Q: The target is a type II toxin-antitoxin system RelE/ParE family toxin from Parabacteroides, and the starting design is a 69-residue minibinder.

Target sequence: MKEKDIVLLRRIVHTEEYDRFYSLLTPGAQKKIDWSLMLIESIQILSAKIVKKLVNTSFYELRVSQDNEYRIILFAIDKTNLLEAEKVLLLNGFVKKSTKDYKREIKKAEKLLNDYIDGNNK

Starting design: EDELERLRRRIRERFRRRLSSSAVDESDIKDFLEFLKDLIKDDKNPRDALVLKVLIELFKDFAKDKKRQ

Computed backbone of the complex, before any changes:
């Protein structure tokens, strides 16, 4: 593509951890995530039905229901919030089984973000 | 107007390429179609409404193509 499509408001960047998570999913789950990411890329005002801010963190969660309740942790790279972001990082994904999963996965997301920042700064 | 029709055409071209017909069944497509219809009910942004309307059209066509296969 020679130039940015005006439909595409946000570009998605994957981590290796996200790619590993994605690769283990069923084709149906993969596609539903792909379709939800199309909304992240193209919809200016993201409904809570698509994505929610994780309280007391810098992260957001993409919510996808298929055979499981999938959660994908997102970070706005270029702005302080997702709505204004033009570049979004996918950090980790998980199947939500309980609210305890969030504490563990947020800690993992923090490490992934720090690794990403360190890699780009060096 | 001319700018709106140009935007609608770009939306169709962009999203049509991103769809895959081989990995999903008709029920998955219809479930997401209903999700899109639900999103547009609460939408107050005219640009987003247009994007959602085009996506709804594409998913209707996608579901129709899947049924015929």
């Amino acid at each position: 593509m020679k130039e940015k499509d005006i439909v595409l408001l946000r570009r998605i960047v994957h981590t290796e951890e996200y790619d590993r998570f994605y690769s283990l999913l069923t084709p149906g789950a993969q596609k539903k995530i792909d379709w939800s990411l199309m909304l992240i890329e193209s919809i200016q005002i993201l409904s809570a039905k698509i994505v929610k801010k994780l309280v007391n963190t810098s992260f957001y969660e993409l919510r996808v229901s298929q055979d499981n309740e999938y959660r994908i942790i997102l970070f706005a790279i270029d702005k302080t919030n997702l709505l204004e972001a033009e570049k979004v990082l996918l950090l980790n994904g998980f199947v939500k089984k309980s609210t305890k999963d969030y504490k563990r996965e947020i800690k993992k997301a923090e490490k992934l973000l720090n690794d990403y920042i360190d890699g780009n700064n060096k | 107007e001319d700018e709106l029709e140009r935007l609608r055409r770009r939306i169709r071209e962009r999203f049509r390429r991103r769809l895959s017909s081989s990995a999903v069944d008709e029920s998955d497509i219809k479930d997401f179609l209903e999700f899109l219809k639900d999103l547009i009910k609460d939408d107050k942004n005219p640009r987003d409404a247009l994007v959602l309307k085009v996506l709804i059209e594409l998913f209707k066509d996608f579901a129709k193509d899947k049924k015929r296969q």

How does the binder sit on the toxin?

A: The structures are predicted, and every binding outcome is computed from them rather than measured. The binder uses three helices. The first lays L7, I11, R14 and F15 along the target's I6, V7 and L8, while R18 forms a salt bridge with target E41. The second puts F32 against target W35 and L39, and F35 and L39 against target K49 and I50. In the third, R47 and D48 hydrogen-bond to the backbone of target loops, V51 and L52 cover target I43, and F59 and F62 meet target W35.

Q: With that as the working design, what do D28L and F32L do in the first trial?

A: They are predicted to weaken binding, so neither is kept. Binder L28 gives up the aspartate's hydrogen bond to target Q66 and lies against target K31 and K32. Binder L32 still meets target W35 but no longer reaches target L39, suggesting that leucine is too small to span this patch.

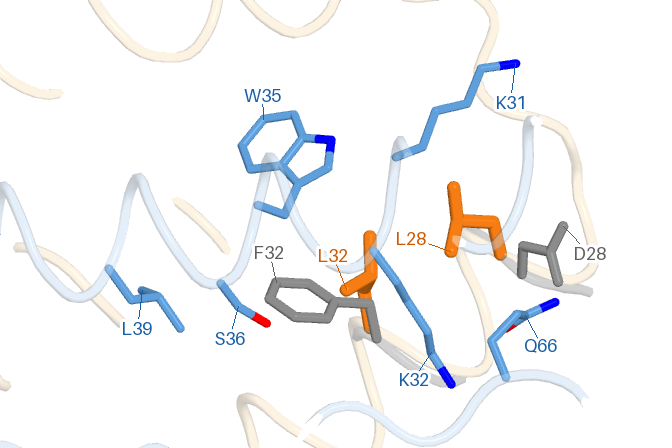
D28L and F32L near target K31, K32, W35, L39 and Q66, with old side chains in gray, new ones in orange and target residues in blue. In every panel, a dashed line is a polar contact in that particular model; the text counts only contacts that most of the models share.

Q: What about D28F with D48H?

A: That pair comes out far behind in the prediction. Binder F28 trades the bond to target Q66 for contact with target K31 and W35. Binder D48 hydrogen-bonds to the backbone of target Q44 and I45, whereas histidine merely rests against I45, and the binder shifts. A small carboxylate is well suited to accepting bonds from backbone amides, so its loss may matter, though the two mutations are not separated.

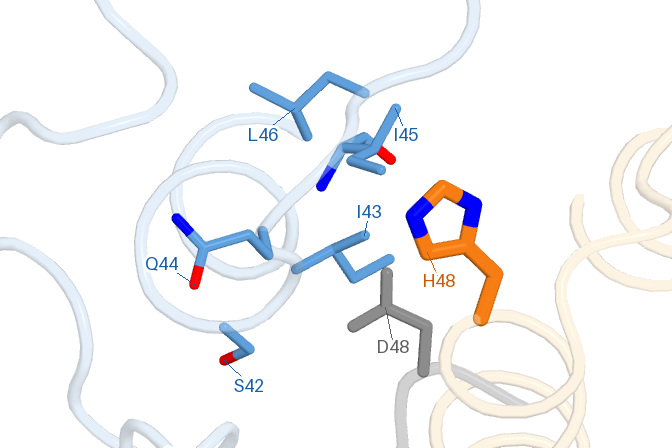
D48H beside target I43, Q44 and I45.

Q: And D48M with F59Y?

A: These are expected to reduce affinity sharply. Binder M48 touches target I43 but makes none of the aspartate's backbone bonds, and Y59 loses the phenylalanine's steady contact with target W35. The pose moves again, with binder V24 coming away from target K31 and W35.

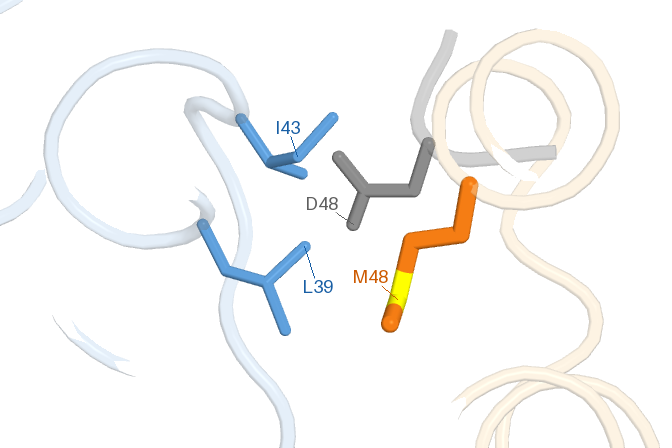
D48M near target L39 and I43, with the old binder laid onto the new pose.

Q: How do D28Q and L52Y fare?

A: They are predicted to strengthen binding, and both enter the working design. Where the aspartate bonds only to target Q66, binder Q28 hydrogen-bonds to the backbone of target G28 and fits against target G28, W35 and Q66. Binder Y52 stays on target I43, offering it a broader surface than leucine. Binder L19 also picks up target M38. Either the glutamine's reach or the tyrosine's ring could account for the gain.

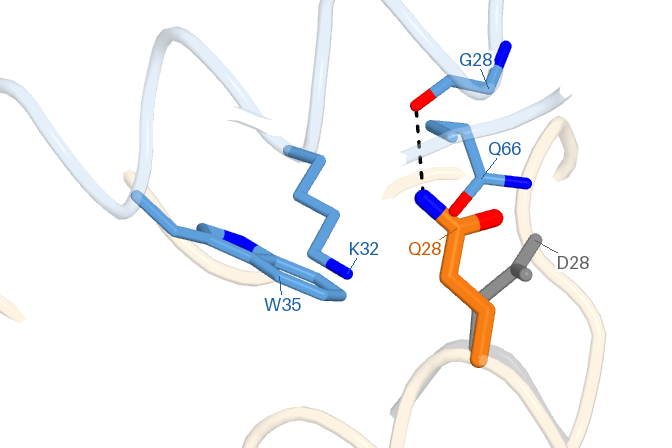
D28Q among target G28, K32, W35 and Q66.

Q: What happens with R47S and D48L?

A: Predicted binding is greatly diminished, and the working design stands. Binder R47 hydrogen-bonds to the backbone of target I6, V7 and S42, while serine only grazes target I45. Binder L48 touches target I45 and S47, but its side chain cannot hydrogen-bond. The binder shifts, and its L7 and I11 leave target I6 and V7.

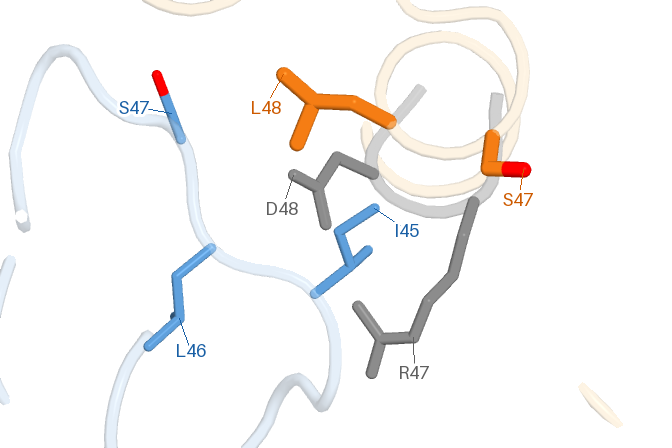
R47S and D48L near target I45, L46 and S47, with the old binder superimposed on the new pose.

Q: Suppose the mutations are F32V and F62M.

A: That combination is expected to hurt. Binder F32 spans target K32, W35 and L39 in the working design, but valine reaches only W35. Binder M62 has no lasting contact where the phenylalanine meets target W35. The likely cost is thinner packing around that tryptophan.

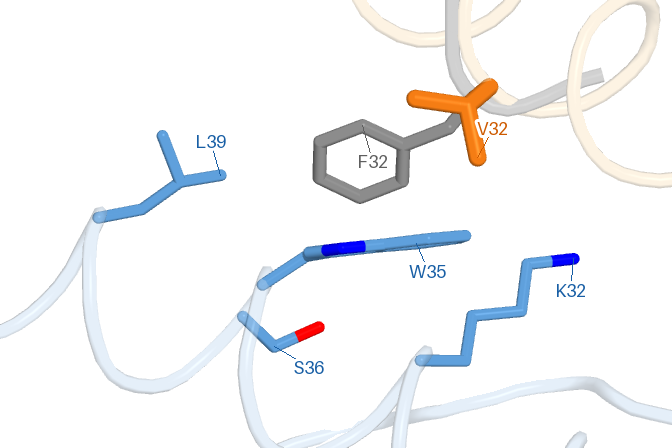
F32V facing target K32, W35, S36 and L39.

Q: What does the prediction say about F32Y with R47N?

A: It comes out about level, so neither is adopted. Binder Y32 keeps target K32 and W35 and exchanges contact with target L39 for hydrogen bonds to target S36. Binder N47 loses the arginine's backbone bonds and simply touches target I6. Either the arginine is dispensable or the tyrosine makes up for it.

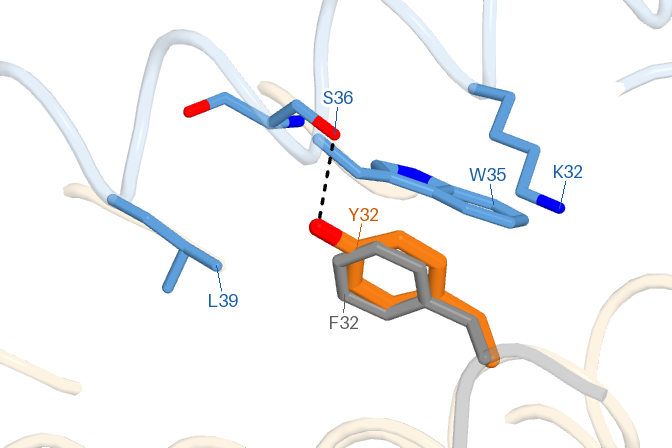
F32Y with target K32, W35, S36 and L39.

Q: And F15H together with D42E?

A: Expected affinity hardly moves, and the working design stays. Binder H15 retains target M38 but lets go of target V7 and S42. Binder E42 keeps the salt bridge to target K49 and, being longer than aspartate, also reaches target S47 with a hydrogen bond. These changes may cancel, or both may be minor.

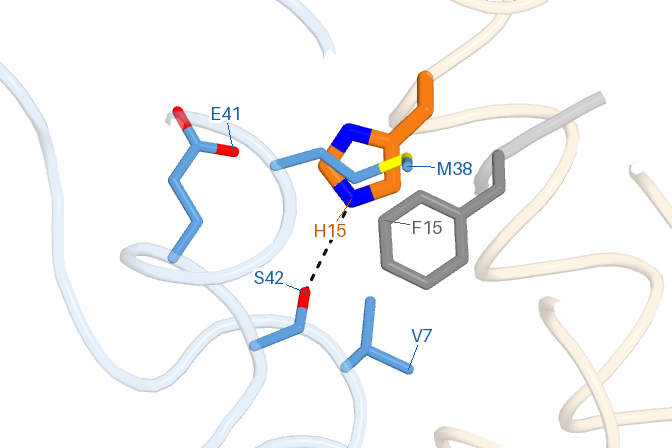
F15H near target V7, M38, E41 and S42.

Q: What if D42E comes with Q28D instead?

A: Predicted binding is essentially unchanged, so the binder keeps Q28 and D42. Binder D28 bonds to target Q66 and touches target K32, giving up the glutamine's contacts with target G28 and W35. Binder E42 again adds target S47. This hints that Y52 matters more than Q28 in their joint gain, although E42 could be masking a loss.

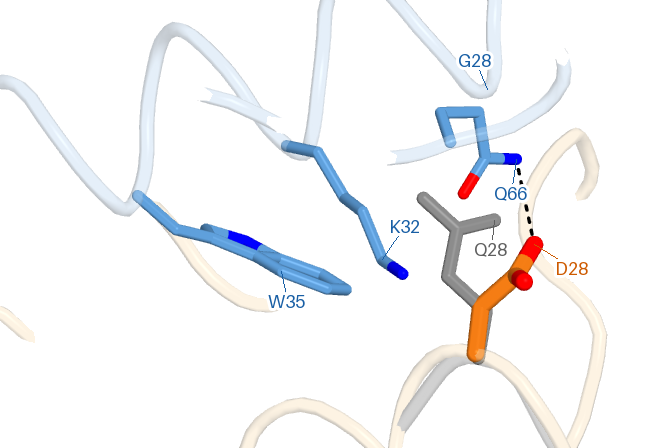
Q28D among target G28, K32, W35 and Q66.

Q: How does the trial of F35E and V51N turn out?

A: It comes out behind in the prediction. Binder E35 leaves the phenylalanine's place on target K49 and I50 for a salt bridge with target K32. Binder N51 swaps the valine's packing against target I43 for a hydrogen bond to the backbone of target S42. The first helix also loses contacts with target I6 and V7. The new polar bonds apparently do not repay the lost hydrophobic cover.

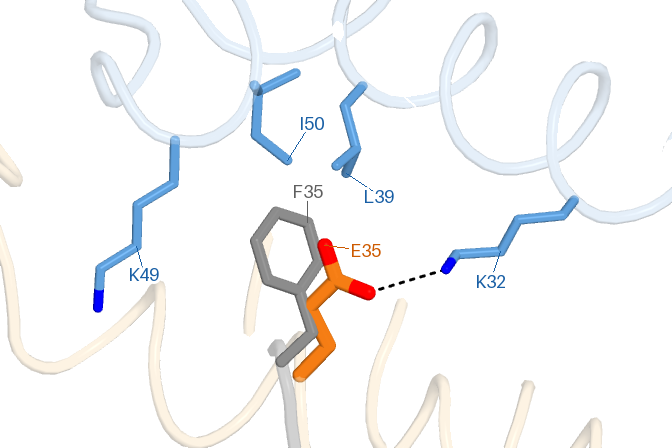
F35E with target K32, L39, K49 and I50.

Q: What about L19Q and L39A?

A: They are predicted to diminish binding. Binder L19 rests on target M38, whereas glutamine just brushes target K31. Binder L39 lies against target K49 and I50, which alanine does not reach. Both mutations remove nonpolar contact, a plausible cause, but their shares are unknown.

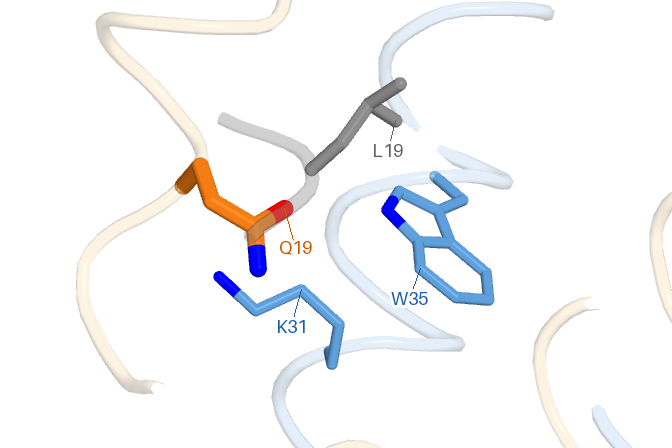
L19Q near target K31 and W35, with the old binder overlaid on the new pose.

Q: What is the effect of A23V with D42N?

A: No real change in affinity is expected, and neither is carried forward. Binder V23 sits on target P27 just as alanine does. Neutral N42 gives up the salt bridge and keeps only a faint contact with target K49, suggesting that this particular charge pair contributes little.

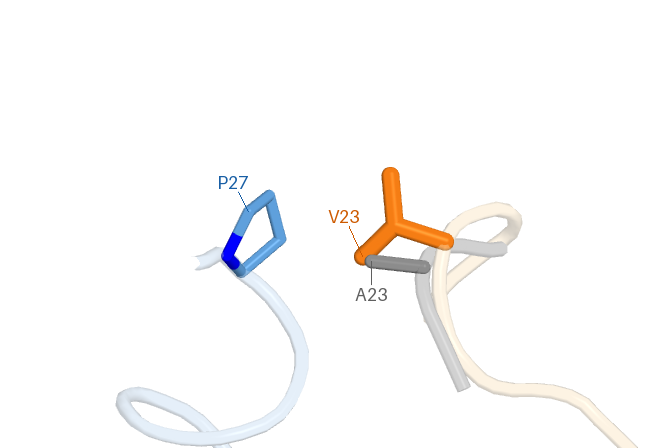
A23V beside target P27.

Q: And F32P with D48E?

A: This variant falls far behind in the prediction. No reliable bound arrangement emerges, so there are no new contacts to read. Proline removes the ring that covers target K32, W35 and L39 and may distort the binder's second helix. Glutamate keeps the charge of binder D48 but may be too long for its bonds to target Q44 and I45. Either could be responsible.

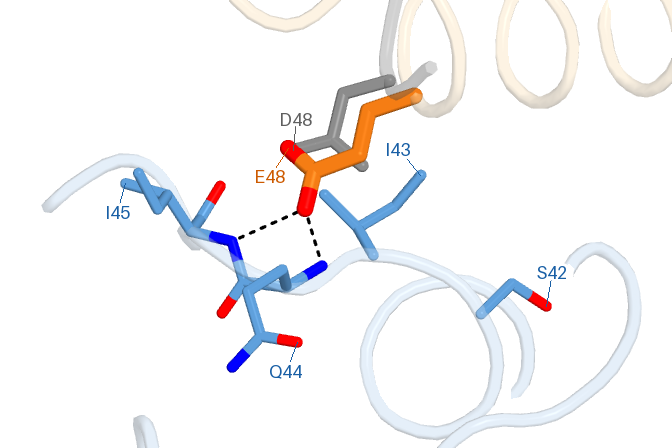
D48E with target S42, I43, Q44 and I45.

Q: Where do L19W and F62V land?

A: They are expected to reduce affinity. Binder W19 leans on target W35 instead of the leucine's partner, target M38, while V62 loses the phenylalanine's hold on target W35. A new ring in the binder's loop does not seem to make up for the packing lost.

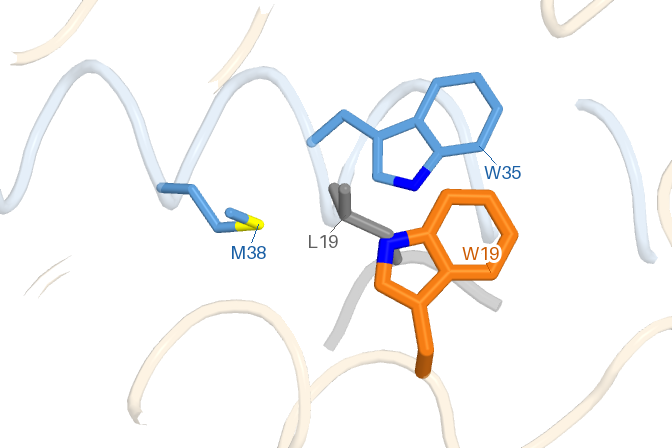
L19W near target W35 and M38.

Q: What comes of D48L with Y52M?

A: The pair is predicted to weaken binding severely. Binder L48 again lies against target I45 and S47 without the backbone bonds, and M52 scarcely reaches target I43, which the tyrosine covers. The binder slips, its L7 and I11 parting from target I6 and V7. Every replacement of binder D48 accompanies a large predicted loss, which points to an anchoring role, though it is never mutated alone.

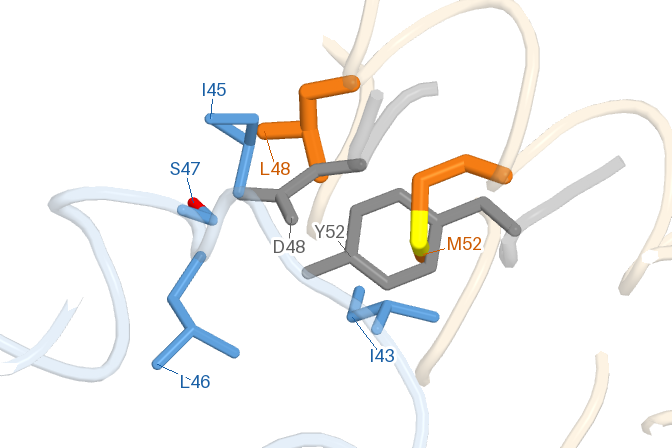
D48L and Y52M near target I43, I45 and S47, with the old binder laid onto the new pose.

Q: How about D2T and R14Y?

A: These are expected to enhance affinity, and both join the working design. Binder position 2 has no stable target contact before or after. Binder Y14 gives up the arginine's salt bridge to target D5 but stays on target V7 and L8. An aromatic ring may suit those nonpolar side chains better than a flexible, charged one, but the contacts alone do not explain the gain, and D2T could contribute.

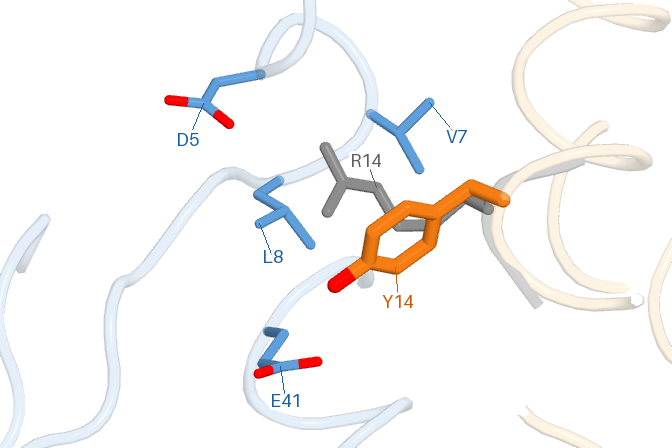
R14Y near target D5, V7, L8 and E41.

Q: What do E3L and K60S do?

A: They leave predicted binding about where it is and are not retained. Neither binder position engages the target steadily with its old or new side chain, which fits the outcome. Elsewhere, binder N45 gains a contact with target I45, to no evident benefit.

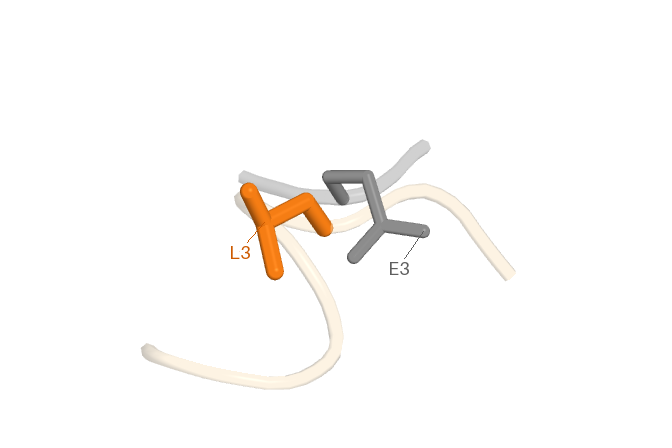
E3L, with no target residue close enough to be drawn.

Q: And L4K with D42E?

A: The prediction is roughly a tie, so the working design is unchanged. Binder position 4 makes no steady contact as leucine or lysine. Binder D42 only skims target K49 in this design, whereas glutamate forms a salt bridge with it and hydrogen-bonds to target S47. Such bonds may add little because water competes for the same groups.

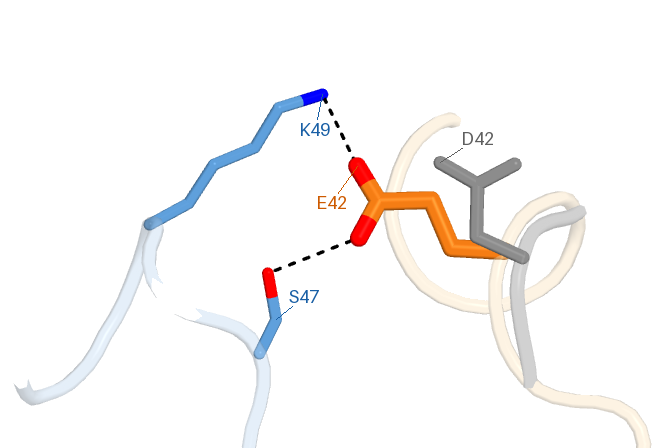
D42E beside target S47 and K49.

Q: Which design is best overall?

A: The one carrying D2T, R14Y, D28Q and L52Y. It comes out ahead of the start in the prediction, and its interface is modelled with confidence.

Final design: ETELERLRRRIREYFRRRLSSSAVDESQIKDFLEFLKDLIKDDKNPRDALVYKVLIELFKDFAKDKKRQ

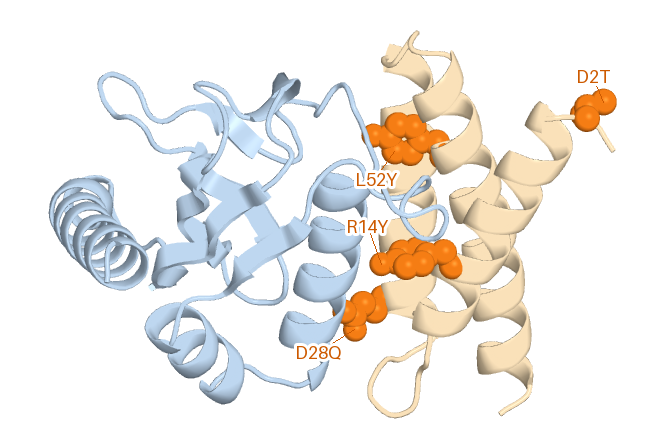
The whole final complex, with the target in pale blue, the binder in pale orange and the side chains that differ from the start as orange spheres.

Q: So what does this target want from a binder?

A: The predictions favor a short polar anchor within a broad hydrophobic face. The anchor appears to be binder D48, bonded to the backbone of target Q44 and I45. Beside it, binder V51 and Y52 cover target I43. Binder R47 adds backbone bonds, though asparagine is tolerated there alongside F32Y.

Around target W35, they favor aromatic rings at binder positions 32, 59 and 62, although the evidence comes from paired mutations and F62 is not a steady contact in the final model. Glutamine fits at binder position 28, and aspartate may do as well. Bulky nonpolar side chains suit the other patches: binder F35 and L39 on target K49 and I50, binder L19 on target M38, and the ring of binder Y14 on target V7 and L8.

The changes to avoid, by these predictions, are replacing binder D48, removing the rings near target W35, and making binder positions 19, 35, 39 or 51 small or polar. Extra polar bonds from binder position 42, and mutations at 3, 4, 23 or 60, show no clear predicted benefit.